# Shaping a nanobody against Campylobacter thiosulfate sulfurtransferase

The target, thiosulfate sulfurtransferase from Campylobacter (possibly one domain of it): MNIPNNHIVDIRRPSEWMEFGVLEGSKLITFENLNGKINPMFLPLIEQNFKKDDEIVLMCHTALRSKAAMKFLQEKGYSNVKDIKGGAYYFEKMGAKFMPYSGE

The starting nanobody: QWQLVESGGGLVQAGGSLRLSCTASGFTFSKRIIGWYRQTAGNEREWVAFIISSGTTYYADSVKGRFTISRDNAKNTVYLQMNSLKPEDTAVYYCAATFGREFELSWGQGTPVTVSS

A model of the two together, with the target as the first chain:
């Protein structure tokens, strides 16, 4: 794995962070809330942290959420958005350490 | 310790204007997303507007074209200019800032706005 953790945006929900832990240094920005609507903070937090041509690597449990988020960002002009095949499981498989998340 | 203090709320006739202010102490706005939410009795807070560190603004559809968010980093203050107010804009308005981790919002105490018909 050759992706800096600070290029990784974990788009899972807080309950998933609490249950499975998070990659240290990754950005924790939920894309889709439990009600199925896009988190209104998603785009502001992305724009706050990344320029339009920065590498953004999306991490989720499901390909559906990560592909939807990728399309959303591409439509907003982000030109270097990637989706990790396997999502969070890819990083676990490669031996990455997930840190506890308390929800605070 | 940090605080967010809202001011500028009050009673206004439909069609009127109000300007809300939110001033921070104990931290600076310059690197944060700052915004406004509002809440009516018995309902969840709903987002109204955000402004990010670069100055880019975001608005809920219900307020686009009527409300303007802005900030003055030198005064550590964010403003919400509310024009063409409607009775359905009646709510307690809360200033919010990202604090600690970027996805967490911190809240002020709220400033009530009543728009009479």
């Amino acid at each position: 794995m050759n992706i800096p953790n600070n290029h990784i945006v974990d788009i899972r929900r807080p309950s998933e962070w609490m249950e499975f832990g998070v990659l240290e240094g990754s950005k924790l920005i939920t894309f889709e809330n439990l009600n199925g609507k896009i988190n209104p903070m998603f785009l502001p937090l992305i724009e706050q942290n990344f320029k339009k041509d920065d590498e953004i690597v999306l991490m989720c449990h499901t390909a559906l959420r990560s592909k939807a988020a990728m399309k959303f960002l591409q439509e907003k002009g982000y030109s270097n958005v990637k989706d990790i095949k396997g999502g969070a499981y890819y990083f676990e498989k490669m031996g990455a350490k997930f840190m506890p998340y308390s929800g605070e | 310790q940090w605080q967010l203090v809202e001011s500028g709320g009050g009673l206004v006739q439909a069609g009127g204007s109000l300007r809300l202010s939110c001033t921070a102490s104990g931290f600076t706005f310059s690197k944060r997303i700052i915004g406004w939410y509002r809440q009516t009795a018995g309902n969840e807070r709903e987002w109204v507007a955000f402004i990010i560190s670069s100055g880019t603004t975001y608005y809920a559809d219900s307020v686009k074209g009527r409300f303007t968010i802005s900030r003055d980093n030198a005064k550590n203050t964010v403003y919400l200019q509310m024009n063409s107010l409607k009775p359905e804009d009646t709510a307690v308005y809360y200033c919010a800032a990202t604090f600690g981790r970027e996805f967490e919002l911190s809240w002020g105490q709220g400033t009530p706005v009543t728009v009479s018909s």

The site centres on target residues Pro40 to Gln48, a mostly helical stretch. The binder's Ile33, Trp47, Phe50 and Leu105 cover a hydrophobic patch formed by the target's Pro40, Met41, Pro44 and Leu45. Beside it, binder residues Lys31, Ile52, Ser53, Thr56 and Tyr58 meet the target's polar Glu47 and Gln48. Numbering is sequential along each chain and follows no antibody scheme.

All structures and binding outcomes here are computed by a model, not measured. Each mutant is built on the current lead and compared with it.

## CDR3 and the CDR2 aromatics

R101L replaces a CDR3 arginine that only grazes the target's Tyr101 and Glu104. Predicted binding is weaker, so arginine stays. The model cannot place the mutant reliably, and such light starting contacts do not explain the loss.

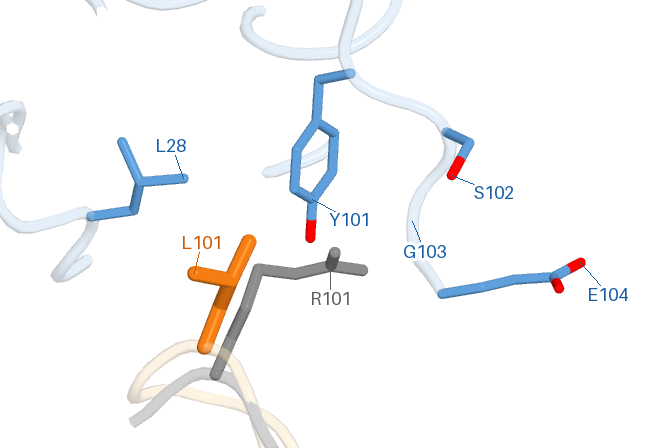
R101L beside target Leu28 and Tyr101 to Glu104, with the old side chain gray, the new one orange and target residues blue. Here and below, any dashes link polar atoms that lie close in one sampled model; the discussion ignores those that don't recur across predictions.

F50Y adds a hydroxyl to the CDR2 ring that rests on the target's Pro40, Met41 and Pro44. This mutant is less likely to bind, by the model, and is set aside. Its pose is uncertain, but a hydroxyl may be hard to accommodate on so nonpolar a surface.

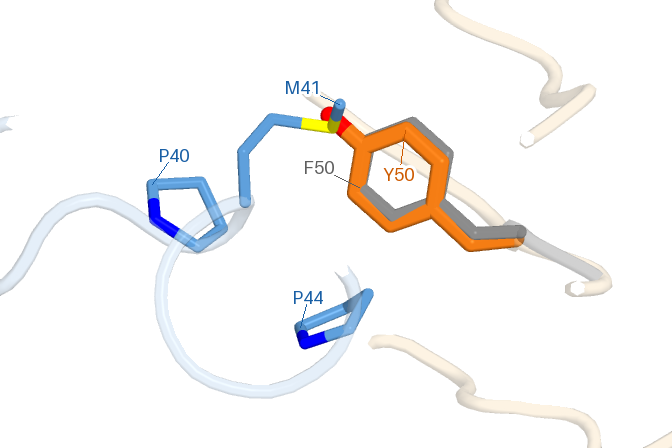
F50Y with target Pro40, Met41 and Pro44.

Y58M changes a CDR2 tyrosine that lies against the target's Leu43 and Pro44 and hydrogen-bonds to its Glu47. The mutant is expected to be a weaker binder, and tyrosine is kept. No dependable pose emerges. Methionine is hydrophobic, but probably cannot stand in for a rigid ring with a polar tip.

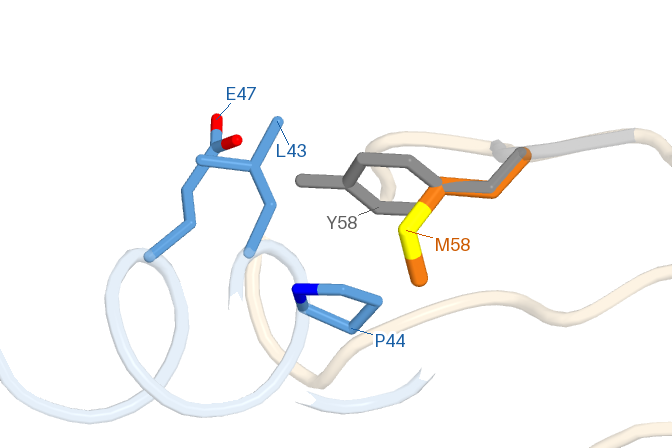
Y58M laid onto the earlier design's pose, with target Leu43, Pro44 and Glu47.

L105I alters the CDR3 leucine that contacts the target's Met41. Predicted binding weakens, leaving the current lead unchanged. The new geometry is unresolved, though branching closer to the backbone may spoil the fit against the methionine.

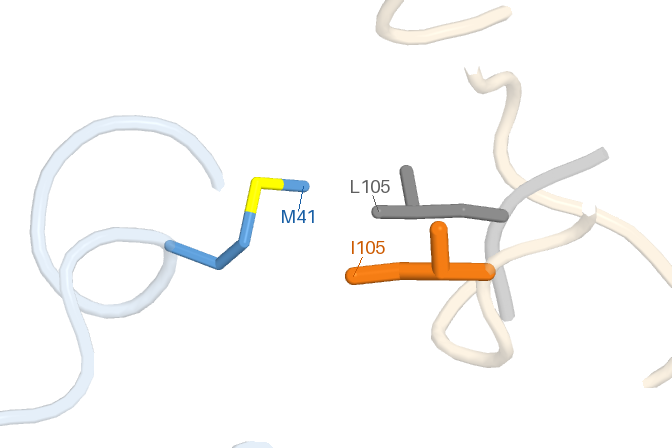
L105I next to target Met41.

F103Y adds a hydroxyl to a CDR3 ring in faint contact with the target's Leu28 and Leu45. The mutant is expected to be a stronger binder and becomes the current lead. Tyr103 settles against Leu45 and hydrogen-bonds to the target's Asn49, while the binder's Arg101 gains hydrogen bonds to the target backbone at Leu23 and Ser26. This hydroxyl finds a partner, which may steady the whole loop.

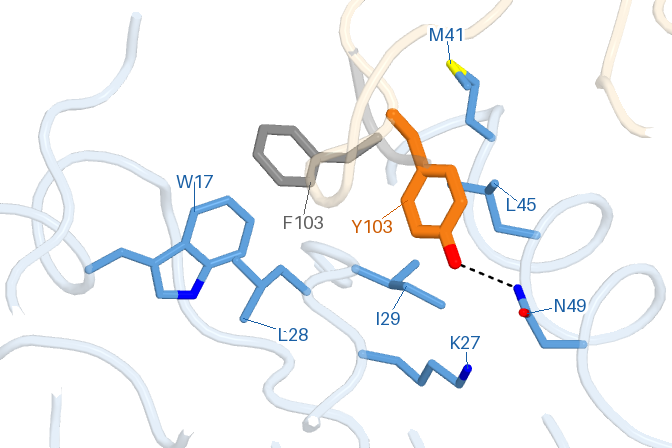
F103Y among target residues including Leu28, Ile29, Leu45 and Asn49.

F50L removes the binder ring that now covers the target's Pro40 and Met41. Predicted binding is weaker, and phenylalanine stays. The model offers no reliable pose. Taken with F50Y, the result suggests that this position needs a broad and entirely nonpolar side chain.

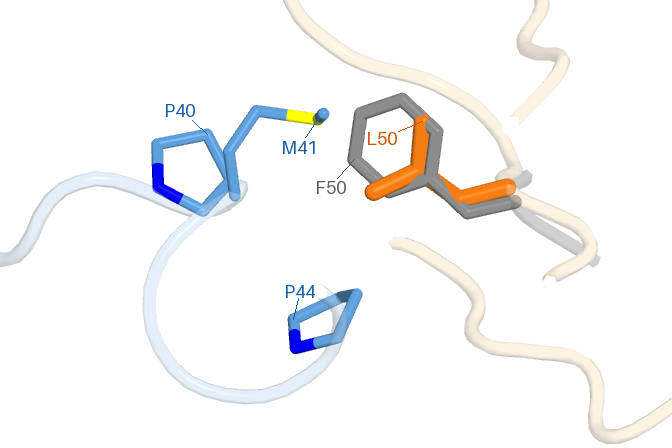
F50L with target Pro40, Met41 and Pro44.

Y58V puts a short, branched residue where the binder's tyrosine spans the target's Leu43, Pro44 and Glu47. By the model, this mutant is far less likely to bind, and it is dropped. It cannot be placed with confidence, but valine has no hydroxyl for Glu47 and probably covers less of the helix.

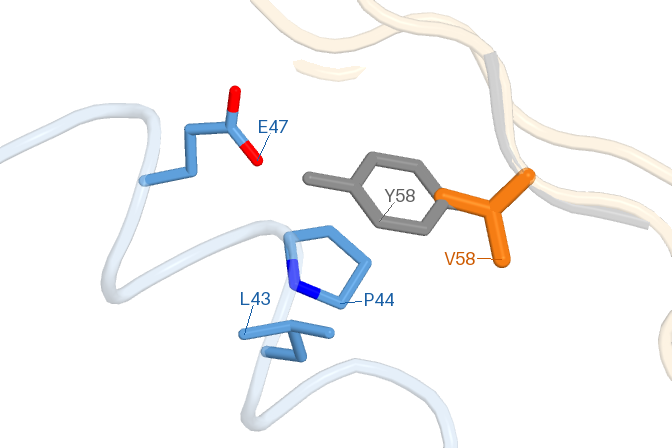
Y58V laid onto the earlier design's pose, near target Leu43, Pro44 and Glu47.

E104S removes the charge from the binder's Glu104, which brushes the target's own Glu104. Predicted binding is about the same, so the replacement is not adopted. Serine makes no lasting target contact, and removing a possible repulsion appears insufficient by itself.

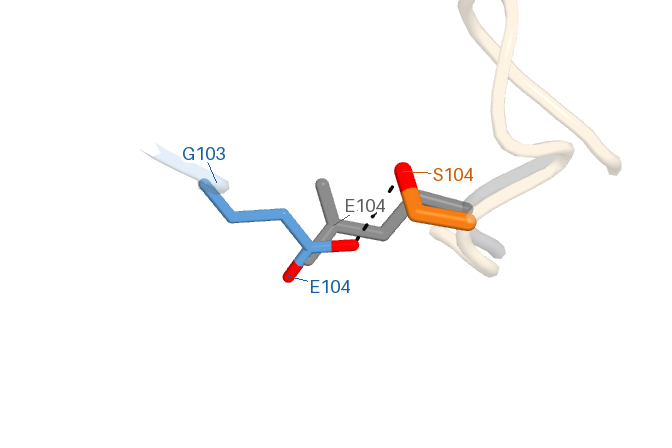
E104S facing target Gly103 and Glu104.

## Around the target's Glu47 and Gln48

Y58N substitutes a small amide for the binder ring that contacts the target's Leu43 and Pro44 and bonds to its Glu47. The mutant is expected to be a much weaker binder and is discarded. Its pose is unsettled. Asparagine can donate hydrogen bonds, so that ability seems inadequate without tyrosine's reach and surface.

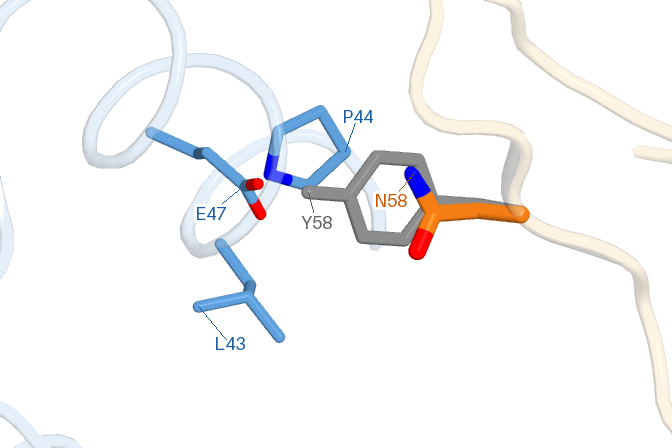
Y58N laid onto the earlier design's pose, beside target Leu43, Pro44 and Glu47.

R32E reverses the charge of a CDR1 residue that just reaches the target's Gln48. Predicted binding is weaker, and arginine is retained. Glutamate touches Gln48 just as lightly, but the binder's Arg101 loses its hydrogen bond to the backbone of target Leu23. The effect may therefore be indirect, passing through CDR3.

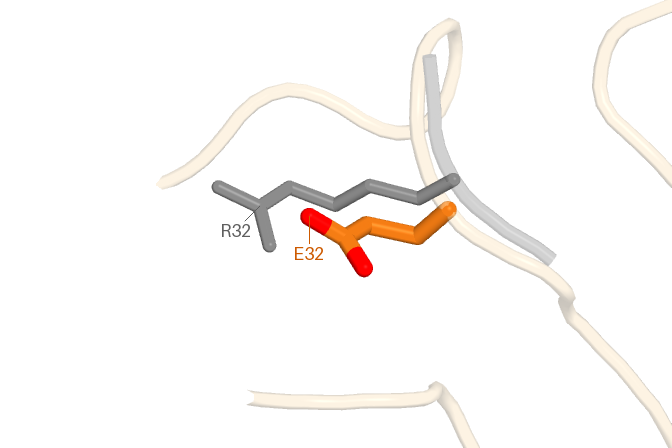
R32E, with no target residue close enough to be drawn.

S53D changes a CDR2 serine that hydrogen-bonds to the target's Gln48 through both backbone and side chain. The mutant is about as likely to bind, by the model, and the current lead stands. Asp53 keeps only the backbone bond, and the binder's Thr56 stops packing against target Glu47. Neither lost contact appears essential.

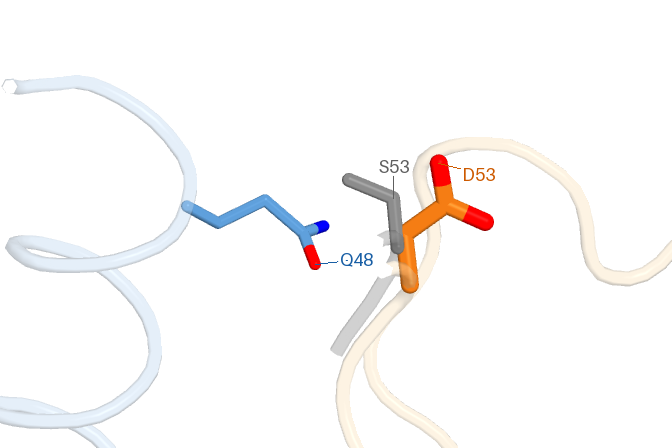
S53D beside target Gln48.

S53N offers a neutral amide in place of the same serine and its hydroxyl bond to target Gln48. Predicted binding is essentially unchanged, and serine stays. The backbone bond again survives, which may explain the tolerance here, since that bond needs no particular side chain.

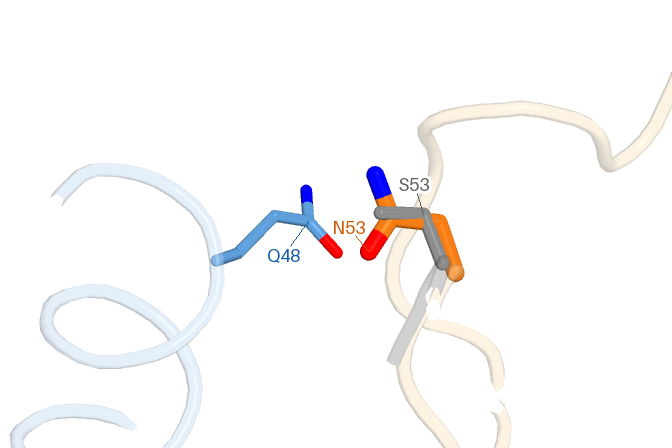
S53N beside target Gln48.

Y58D brings an acid to the binder position that covers the target's Leu43 and Pro44 and bonds to its Glu47. Predicted binding is far weaker, so tyrosine remains. There is no trustworthy pose, but aspartate presumably gives up the ring's packing and may also repel Glu47.

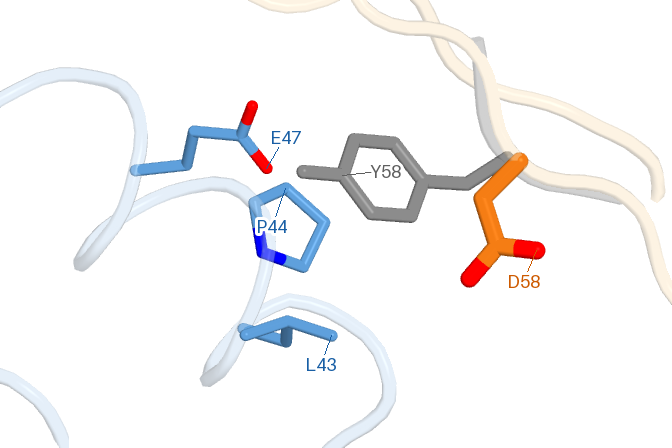
Y58D laid onto the earlier design's pose, with target Leu43, Pro44 and Glu47.

I33L shifts the branch of a CDR1 side chain that now sits on the target's Pro44 and Leu45. The mutant is more likely to bind, by the model, and takes over as the current lead. Leu33 keeps those contacts and also reaches target Met41. Meanwhile, the binder's Lys31 loses its backbone bond to target Gln48, and its Thr56 loses both bonding and packing with target Glu47. A better hydrophobic fit seems to outweigh these losses.

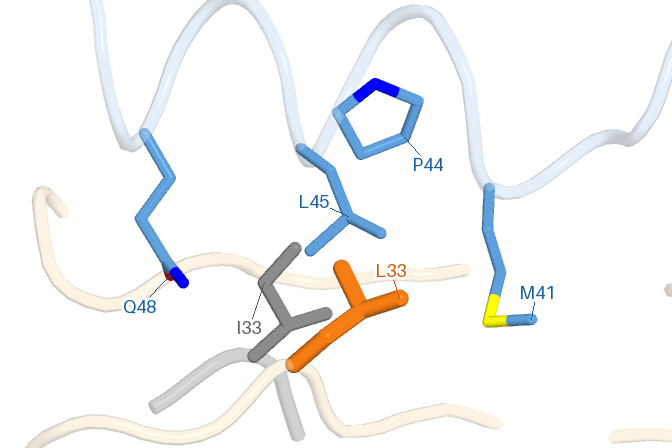
I33L with target Met41, Pro44, Leu45 and Gln48.

## The target's C-terminal tail and helix flank

E104R reverses the charge of the binder's Glu104, which has no persistent target contact in the current lead. Predicted binding is stronger, and the replacement is carried forward. Arg104 hydrogen-bonds to the backbone of target Gly103 and lies against target Glu104. Elsewhere, the binder's Ser53 gains packing against target Gln48, while its Leu33 and Tyr58 ease off target Pro44 and Leu43, respectively. Since serine made little difference, arginine's reach and positive charge probably matter more than removal of the acid.

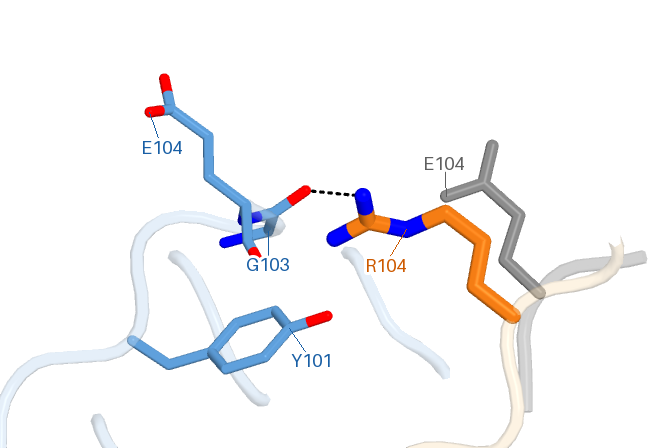
E104R with target Tyr101, Gly103 and Glu104.

Y58T places a small hydroxyl-bearing residue where the binder's tyrosine now rests on target Pro44 and bonds to target Glu47. The mutant is expected to be a weaker binder and is not kept. Thr58 only skims Pro44. The binder's Thr56 regains its bond and packing with Glu47, apparently without making up for the missing tyrosine.

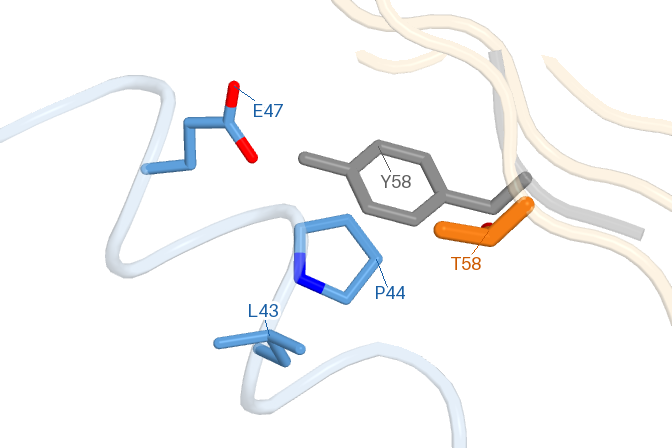
Y58T near target Leu43, Pro44 and Glu47.

## The whole interface

The best design overall carries I33L/F103Y/E104R: QWQLVESGGGLVQAGGSLRLSCTASGFTFSKRLIGWYRQTAGNEREWVAFIISSGTTYYADSVKGRFTISRDNAKNTVYLQMNSLKPEDTAVYYCAATFGREYRLSWGQGTPVTVSS

It is expected to be a far stronger binder than the start, although the model is only moderately confident of its interface.

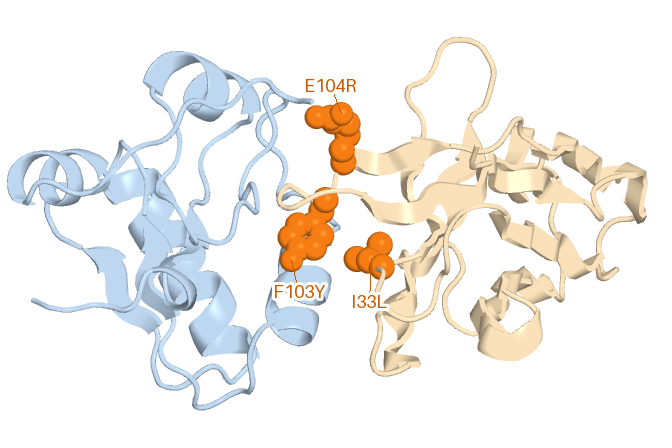
The whole final complex, with the target pale blue, the binder pale orange and the I33L/F103Y/E104R side chains as orange spheres.

The predictions favor a closely fitted hydrophobic core, with the binder's Leu33, Trp47, Phe50, Ile52 and Leu105 over the target's Pro40, Met41, Pro44 and Leu45. Shape matters, as leucine is preferred to isoleucine at both 33 and 105. Beside this core, they favor binder tyrosines that both pack and hydrogen-bond: Tyr58 with target Pro44 and Glu47, and Tyr103 with target Ile29, Leu45 and Asn49.

Farther out, long polar CDR3 side chains suit the modelled site. Arg101 bonds to target Leu23 and Ser26, and Arg104 reaches the target's tail. The binder's Glu102, never varied, lies against target Trp17 and Leu28 and bonds to target Tyr101.

Binder position 53 accepts serine, aspartate or asparagine about equally. The predictions argue against tyrosine or leucine at 50, leucine at 101 and glutamate at 32. Above all, they favor keeping Tyr58, where every replacement tried weakens predicted binding.